Client: The target is a DUF971 domain-containing protein from the Terrabacteria group.

Target sequence: MKGSSRPVAFDARDRTTAVDLRRVGDKALEVDWKDGSTSVIGLWLIRVSCGCAVCCNELTGEPLLDPDTVPLDIRANRIAPVGNYAITFEWSDGHDTGIYPWELIRELAD

Starting minibinder: SFSLFDFFEYFDDFLEYMERKLKKKFRRAKRSGNERKARWYERLYRIVKRYKREFLLKYRRRN

In silico complex, binder last:
């Protein structure tokens, strides 16, 4: 703390700071957060929520992806970190251009 | 193919969980007045419901 009187026990960023990530079968992820909570999120929901330029109109924010084209049994062939703030996926449908901030992951899980 | 889905590896439980989550997200979006998000989650919910019905029919045919 920069000489501040801020409570050490509170940091709003702990809610979206991932401390562990595990696969749950081949359809979901489990995330432990620094705030002590745990989330479970379906891979399909992450995939259809992709905000990349292929899946989302960059000017309006409207989805371009038709979620009916994404199989509900979609798999993550690879999961990789993007800095400390996000993850990326190589999806079984061939899509690999998405960056998914931990804030998005927490919002989808809630 | 109809064998694409492994229904016996908790897929029923996953579909039930997803249905409940999407319904909750739809209701939350409606309460907050976010009509775009509400329409989006309703669309996703309908996909999961349809998939559940079709997958259940495929499962019954296999047995």
């Amino acid at each position: 703390m920069k000489g501040s009187s801020r409570p050490v026990a509170f940091d709003a960023r702990d809610r979206t700071t991932a401390v562990d990530l595990r696969r749950v079968g081949d359809k979901a992820l489990e995330v432990d957060w620094k705030d002590g909570s745990t989330s479970v999120i379906g891979l399909w929901l992450i995939r259809v929520s992709c905000g990349c330029a292929v899946c989302c109109n960059e000017l309006t924010g409207e989805p371009l992806l038709d979620p009916d084209t994404v199989p509900l049994d979609i798999r993550a062939n690879r999961i990789a970190p993007v800095g400390n703030y996000a993850i990326t996926f190589e999806w079984s449908d061939g899509h690999d251009t998405g960056i998914y901030p931990w804030e998005l992951i927490r919002e989808l899980a809630d | 193919s109809f064998s694409l889905f492994d229904f016996f590896e908790y897929f029923d439980d996953f579909l039930e969980y997803m249905e409940r989550k999407l319904k909750k997200k739809f209701r939350r979006a409606k309460r907050s007045g976010n009509e775009r998000k509400a329409r989006w989650y309703e669309r996703l919910y309908r996909i999961v419901k349809r998939y559940k019905r079709e997958f259940l029919l495929k499962y019954r045919r296999r047995n």

Consultant: Every structure and outcome here comes from comparing computer predictions, not from measurement.

Client: The first variant carries K21Q and K25L. Binder Lys21 hydrogen-bonds to the target backbone at Ala109; Lys25 does so at Glu107 and Leu108, and rests against Leu108. Is it worth pursuing?

Consultant: Yes, it is predicted to bind better and becomes the best design so far. Gln21 bonds to the target backbone at Leu108 and Ala109, Leu25 keeps the Leu108 packing, and binder Arg28 picks up the Glu107 backbone. A neutral amide beside a compact hydrophobic group may suit this helix end.

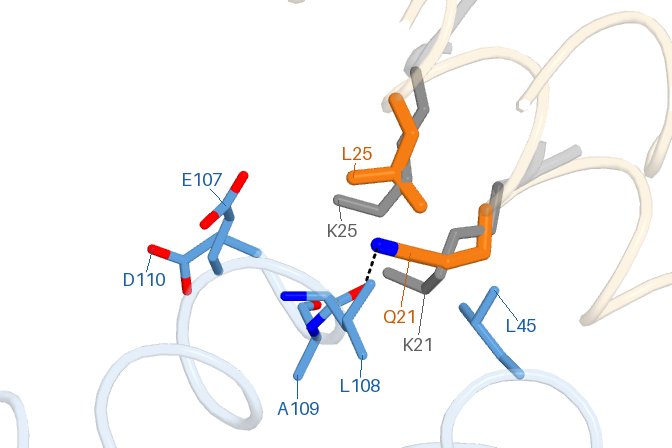
K21Q and K25L near target Leu108 and Ala109, with old side chains gray, new ones orange and target residues blue. Dashes in these pictures mark polar contacts in a single prediction; the text counts only contacts that most of the models share.

Client: Binder Trp40 touches target Val48, Pro63 and Pro67; Leu44 touches target Trp44, Val48 and Pro67. Do W40H and L44V strengthen or weaken binding?

Consultant: They are predicted to weaken it greatly. No reliable bound arrangement emerges, perhaps because the smaller side chains cover this hydrophobic patch poorly.

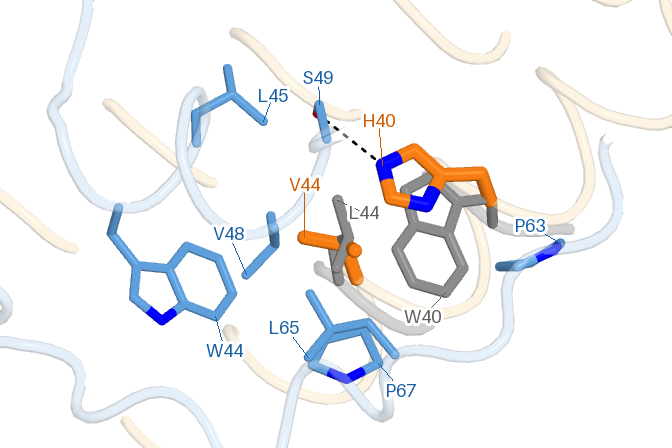
W40H and L44V near target Trp44, Val48, Pro63 and Pro67.

Client: Binder Phe14 lies against target Lys27, and Arg28 bonds to the target backbone at Glu107 and Asp110. Which way does binding move with F14I and R28L?

Consultant: Downward, in the prediction. Ile14 still touches Lys27, but Leu28 has no lasting partner. Losing arginine's hydrogen bonds plausibly contributes.

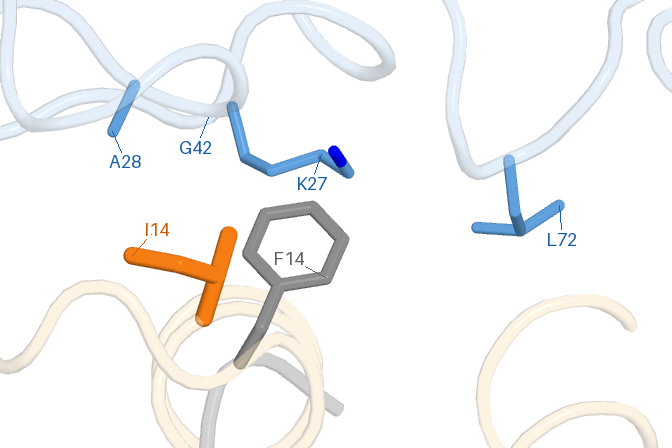
F14I near target Lys27 and Gly42.

Client: Binder Arg43 and Arg50 form salt bridges with target Asp66 and Asp68, while Ile47 touches target Trp44, Pro67 and Asp68. R43A, I47M and R50K would impair recognition: true or false?

Consultant: True, predicted recognition suffers badly. Met47 keeps the packing, but Ala43 and Lys50 disengage, suggesting a cost for losing both bridges without adequate replacement.

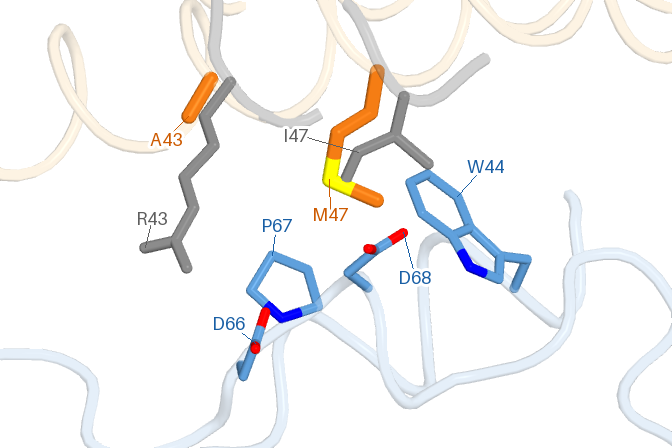
I47M and R43A near target Asp66, Pro67 and Asp68.

Client: Binder Phe14 touches target Lys27, while Gln21 and Leu25 meet the target around Leu108. Is a variant with F14L, Q21E and L25F worth pursuing?

Consultant: No, predicted binding is far worse, with no dependable placement. Glutamate cannot donate glutamine's hydrogen bonds and phenylalanine may crowd the site, but both explanations are conjecture.

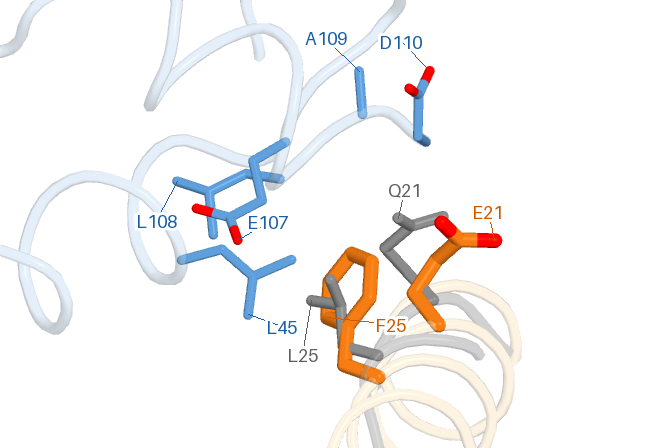
L25F and Q21E near target Leu108, Ala109 and Asp110.

Client: Binder Phe2 and Asp6, in the first helix, lack steady target contacts; Phe14, in the second, touches target Lys27. Do F2N, D6V and F14Y strengthen or weaken binding?

Consultant: They are predicted to strengthen it, and join K21Q and K25L in the best design so far. Tyr14 packs against target Lys27 and Gly42 and hydrogen-bonds to the backbone of Lys27, Leu43 and Trp44. Binder Leu4 and Phe8 also gain packing. The added hydroxyl is a plausible contributor, though no variant isolates it.

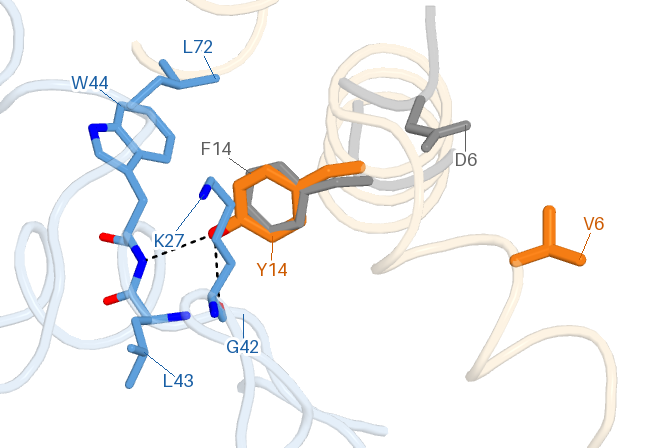
F14Y and D6V, with target Lys27, Gly42, Leu43 and Trp44.

Client: Binder Arg36 and Arg43 pair with target Glu62 and Asp66, and Ile47 touches target Trp44, Pro67 and Asp68. Where does binding go with R36N, R43F and I47K?

Consultant: Sharply downward, as modelled. Asn36 disengages, Phe43 keeps only Pro67, and Lys47 trades Trp44 packing for an Asp68 salt bridge. That bridge apparently cannot repay the losses.

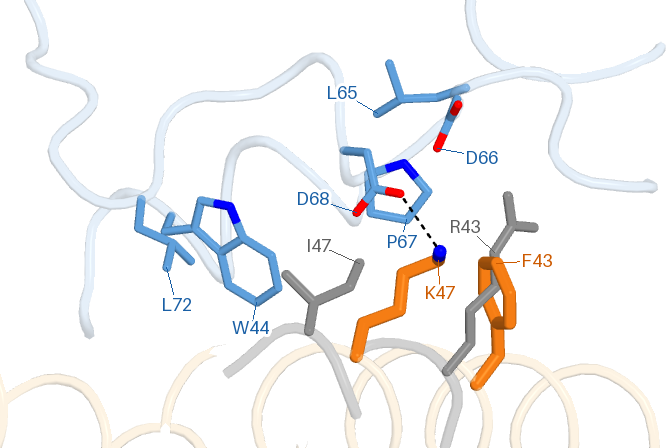
I47K and R43F near target Trp44, Asp66 and Asp68.

Client: Binder Phe11 touches target Lys27, Leu72 and Asp73; Trp40 and Leu44 cover the patch around target Val48. F11D, W40L and L44F would impair recognition: true or false?

Consultant: True, it is predicted to decline. Asp11 only grazes Lys27 and Leu40 retains just target Pro63, although Phe44 adds target Leu45. Removing the aromatic rings at 11 and 40 probably outweighs that gain.

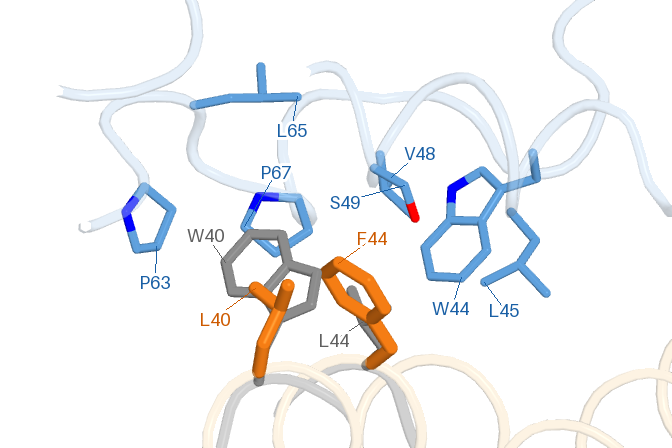
L44F and W40L near target Leu45, Val48 and Pro63.

Client: Binder Phe7 and Glu19 have no stable target partners, while Trp40 touches target Val48, Pro63 and Pro67. Are F7H, E19M and W40F worth pursuing?

Consultant: Not for binding, which is predicted to stay about the same. Phe40 keeps only Pro63, so a smaller aromatic ring seems tolerable.

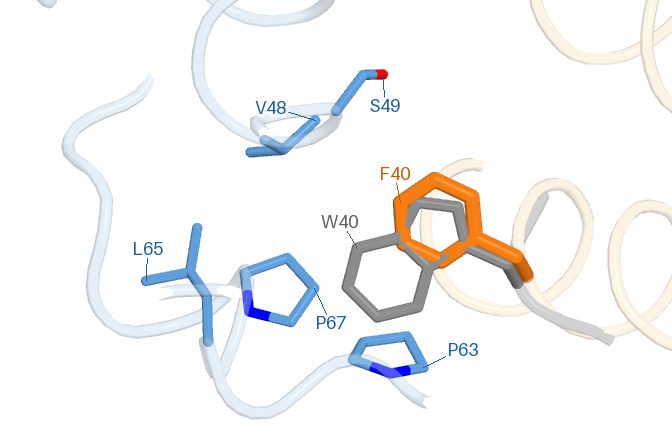
W40F near target Val48, Pro63 and Pro67.

Client: Binder Tyr14 bonds to the target backbone, Lys37 pairs with target Glu107, and Leu44 touches target Trp44, Val48 and Pro67. Do Y14F, K37Q and L44G strengthen or weaken binding?

Consultant: They are predicted to weaken it severely, leaving the binder's position uncertain. A hydroxyl, a charge and a hydrophobic side chain vanish together, and glycine may loosen the helix, so the blame cannot be divided.

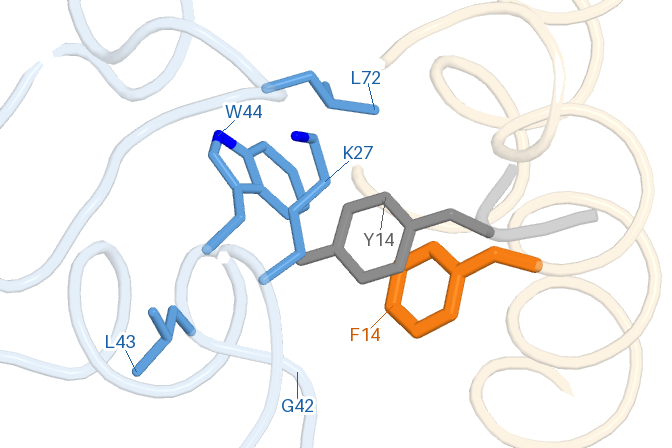
Y14F, overlaid on the earlier design's pose, near target Lys27, Leu43 and Trp44.

Client: Binder Leu4 touches target Val40, Phe5 has no steady contact, and Trp40 meets target Val48, Pro63 and Pro67. Which way does binding move with L4A, F5G and W40F?

Consultant: Predicted binding stays roughly flat. Ala4 and Gly5 make no lasting contact, and Phe40 merely brushes the target. Leu4's packing looks dispensable, though binder Tyr41 may compensate by reaching target Leu108.

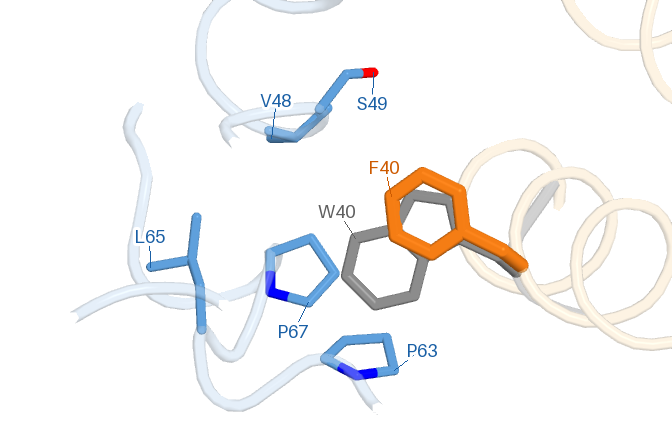
W40F near target Val48, Ser49 and Pro63.

Client: Binder Arg36 engages target Thr60, Gly61 and Glu62; Ile47 touches target Trp44, Pro67 and Asp68; Arg50 pairs with that Asp68. R36K, I47L and R50K would impair recognition: true or false?

Consultant: False, predicted recognition holds about steady. Lys36 keeps the Thr60 backbone bond but loses Glu62, Leu47 preserves the packing, and Lys50 bridges to Asp68 this time. Conserving charge and hydrophobicity probably suffices.

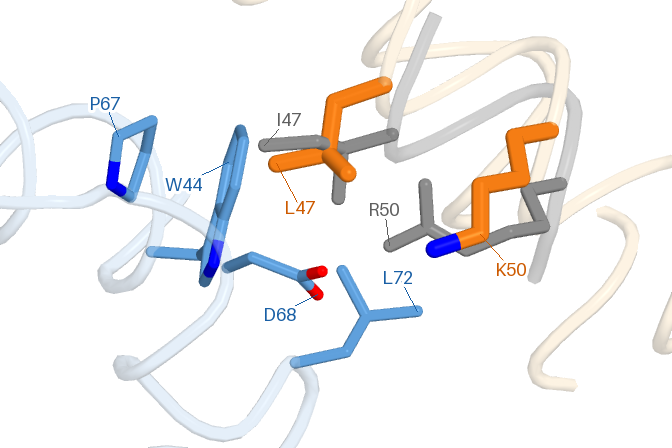
I47L and R50K near target Trp44, Pro67 and Asp68.

Client: Binder Phe11 and Tyr14 both lie against target Lys27, Tyr14 also bonds to target backbone, and Arg43 pairs with target Asp66. Are F11K, Y14L and R43K worth pursuing?

Consultant: No, the variant is expected to bind worse. Lys11 disengages, Leu14 keeps only Lys27 packing, and Lys43 touches target Pro67 without a salt bridge. Lost ring packing and polar bonds could both matter.

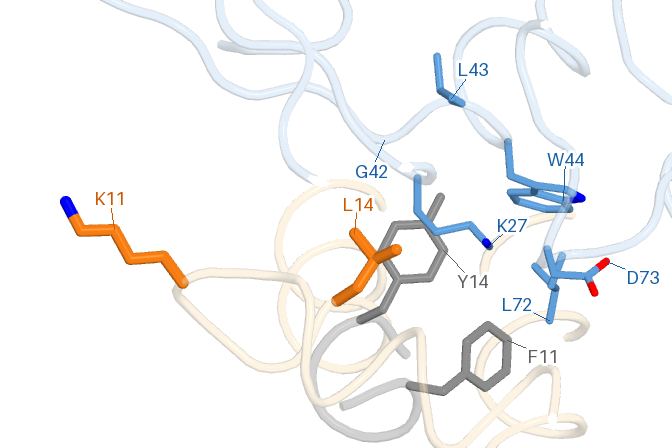
Y14L and F11K near target Lys27, Leu72 and Asp73.

Client: Binder Met18 touches target Trp44 and Leu45, while Arg43 and Arg50 pair with target Asp66 and Asp68. Do M18Y, R43M and R50Y strengthen or weaken binding?

Consultant: Neither; predicted binding is about the same. Both bridges disappear, but Tyr18 adds packing with target Gly42 and Leu72 and a bond to the Trp44 backbone, possibly offsetting the loss.

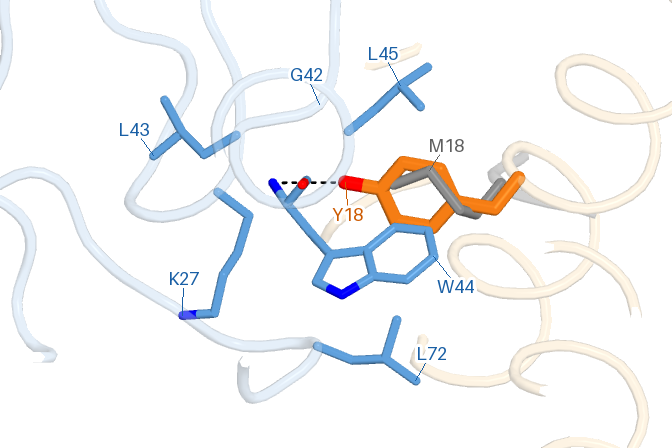
M18Y near target Gly42, Trp44, Leu45 and Leu72.

Client: Binder Leu4 touches target Val40, Tyr17 lies on target Ile41 and bonds to the Gly42 backbone, and Lys37 pairs with target Glu107. Where does binding go with L4V, Y17V and K37I?

Consultant: Downward, by prediction. None of the new residues holds a target contact. Since Leu4 seems dispensable, losing Tyr17 or Lys37 is the likelier cause.

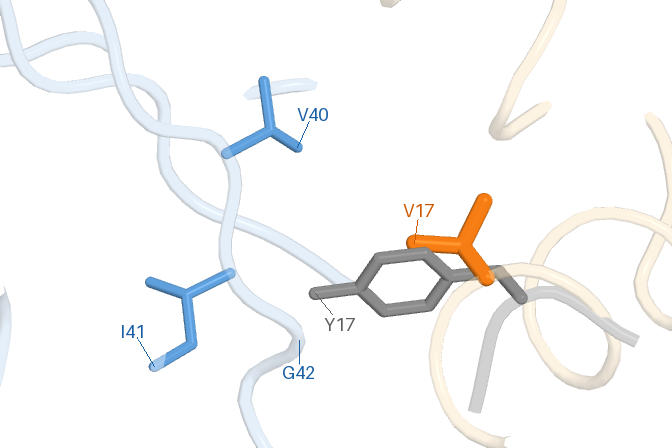
Y17V near target Val40, Ile41 and Gly42.

Client: Binder Tyr14 bonds to the target backbone at Lys27, Leu43 and Trp44, and Tyr17 at Gly42. Y14W and Y17H would impair recognition: true or false?

Consultant: True, modelled recognition worsens. Trp14 rests against target Lys27 and Ala28 without those bonds, and His17 only skims target Val40. These rings apparently cannot reproduce the placement of the tyrosine hydroxyls.

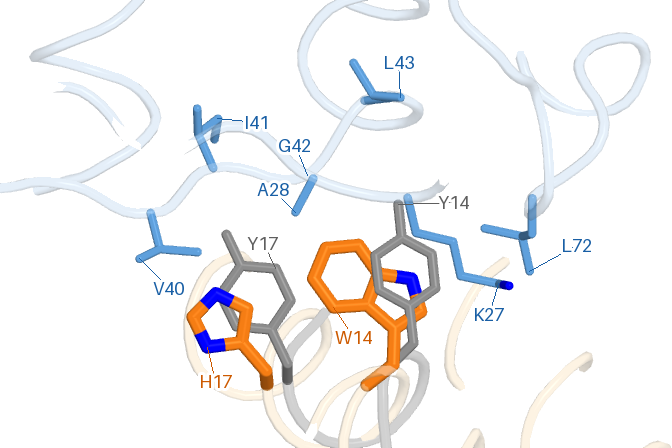
Y14W and Y17H near target Lys27, Ala28, Val40 and Gly42.

Client: Which design is best overall?

Consultant: The one carrying the mutations F2N, D6V, F14Y, K21Q and K25L. It is predicted to bind far better than the start, with a confidently modelled interface.

Final sequence: SNSLFVFFEYFDDYLEYMERQLKKLFRRAKRSGNERKARWYERLYRIVKRYKREFLLKYRRRN

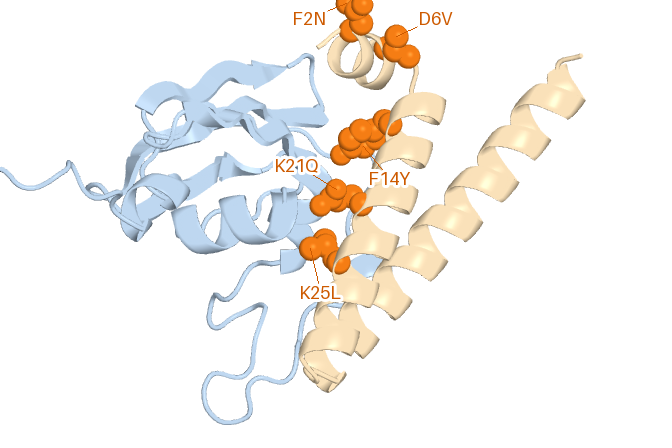
The final complex, with the target pale blue, the binder pale orange and side chains changed from the start as orange spheres.

Client: What does this target want from a binder?

Consultant: The mutations come in groups, so individual roles are inferred. On the binder's second helix, the predictions favor an aromatic ring at 11, leucine at 25, and side chains that hydrogen-bond to target backbone: Tyr14, Tyr17, Gln21 and Arg28.

On the third helix, they favor tryptophan or phenylalanine at 40, leucine at 44, and isoleucine or leucine at 47, facing target Trp44, Val48, Pro63 and Pro67. Positive charges at 36, 37, 43 and 50 complement the target's nearby acids, though not every bridge is essential.

They disfavor shrinking binder position 44, placing charges at 11, 21 or 47, replacing Tyr14 or Tyr17, and dropping several salt bridges without enough compensating contact.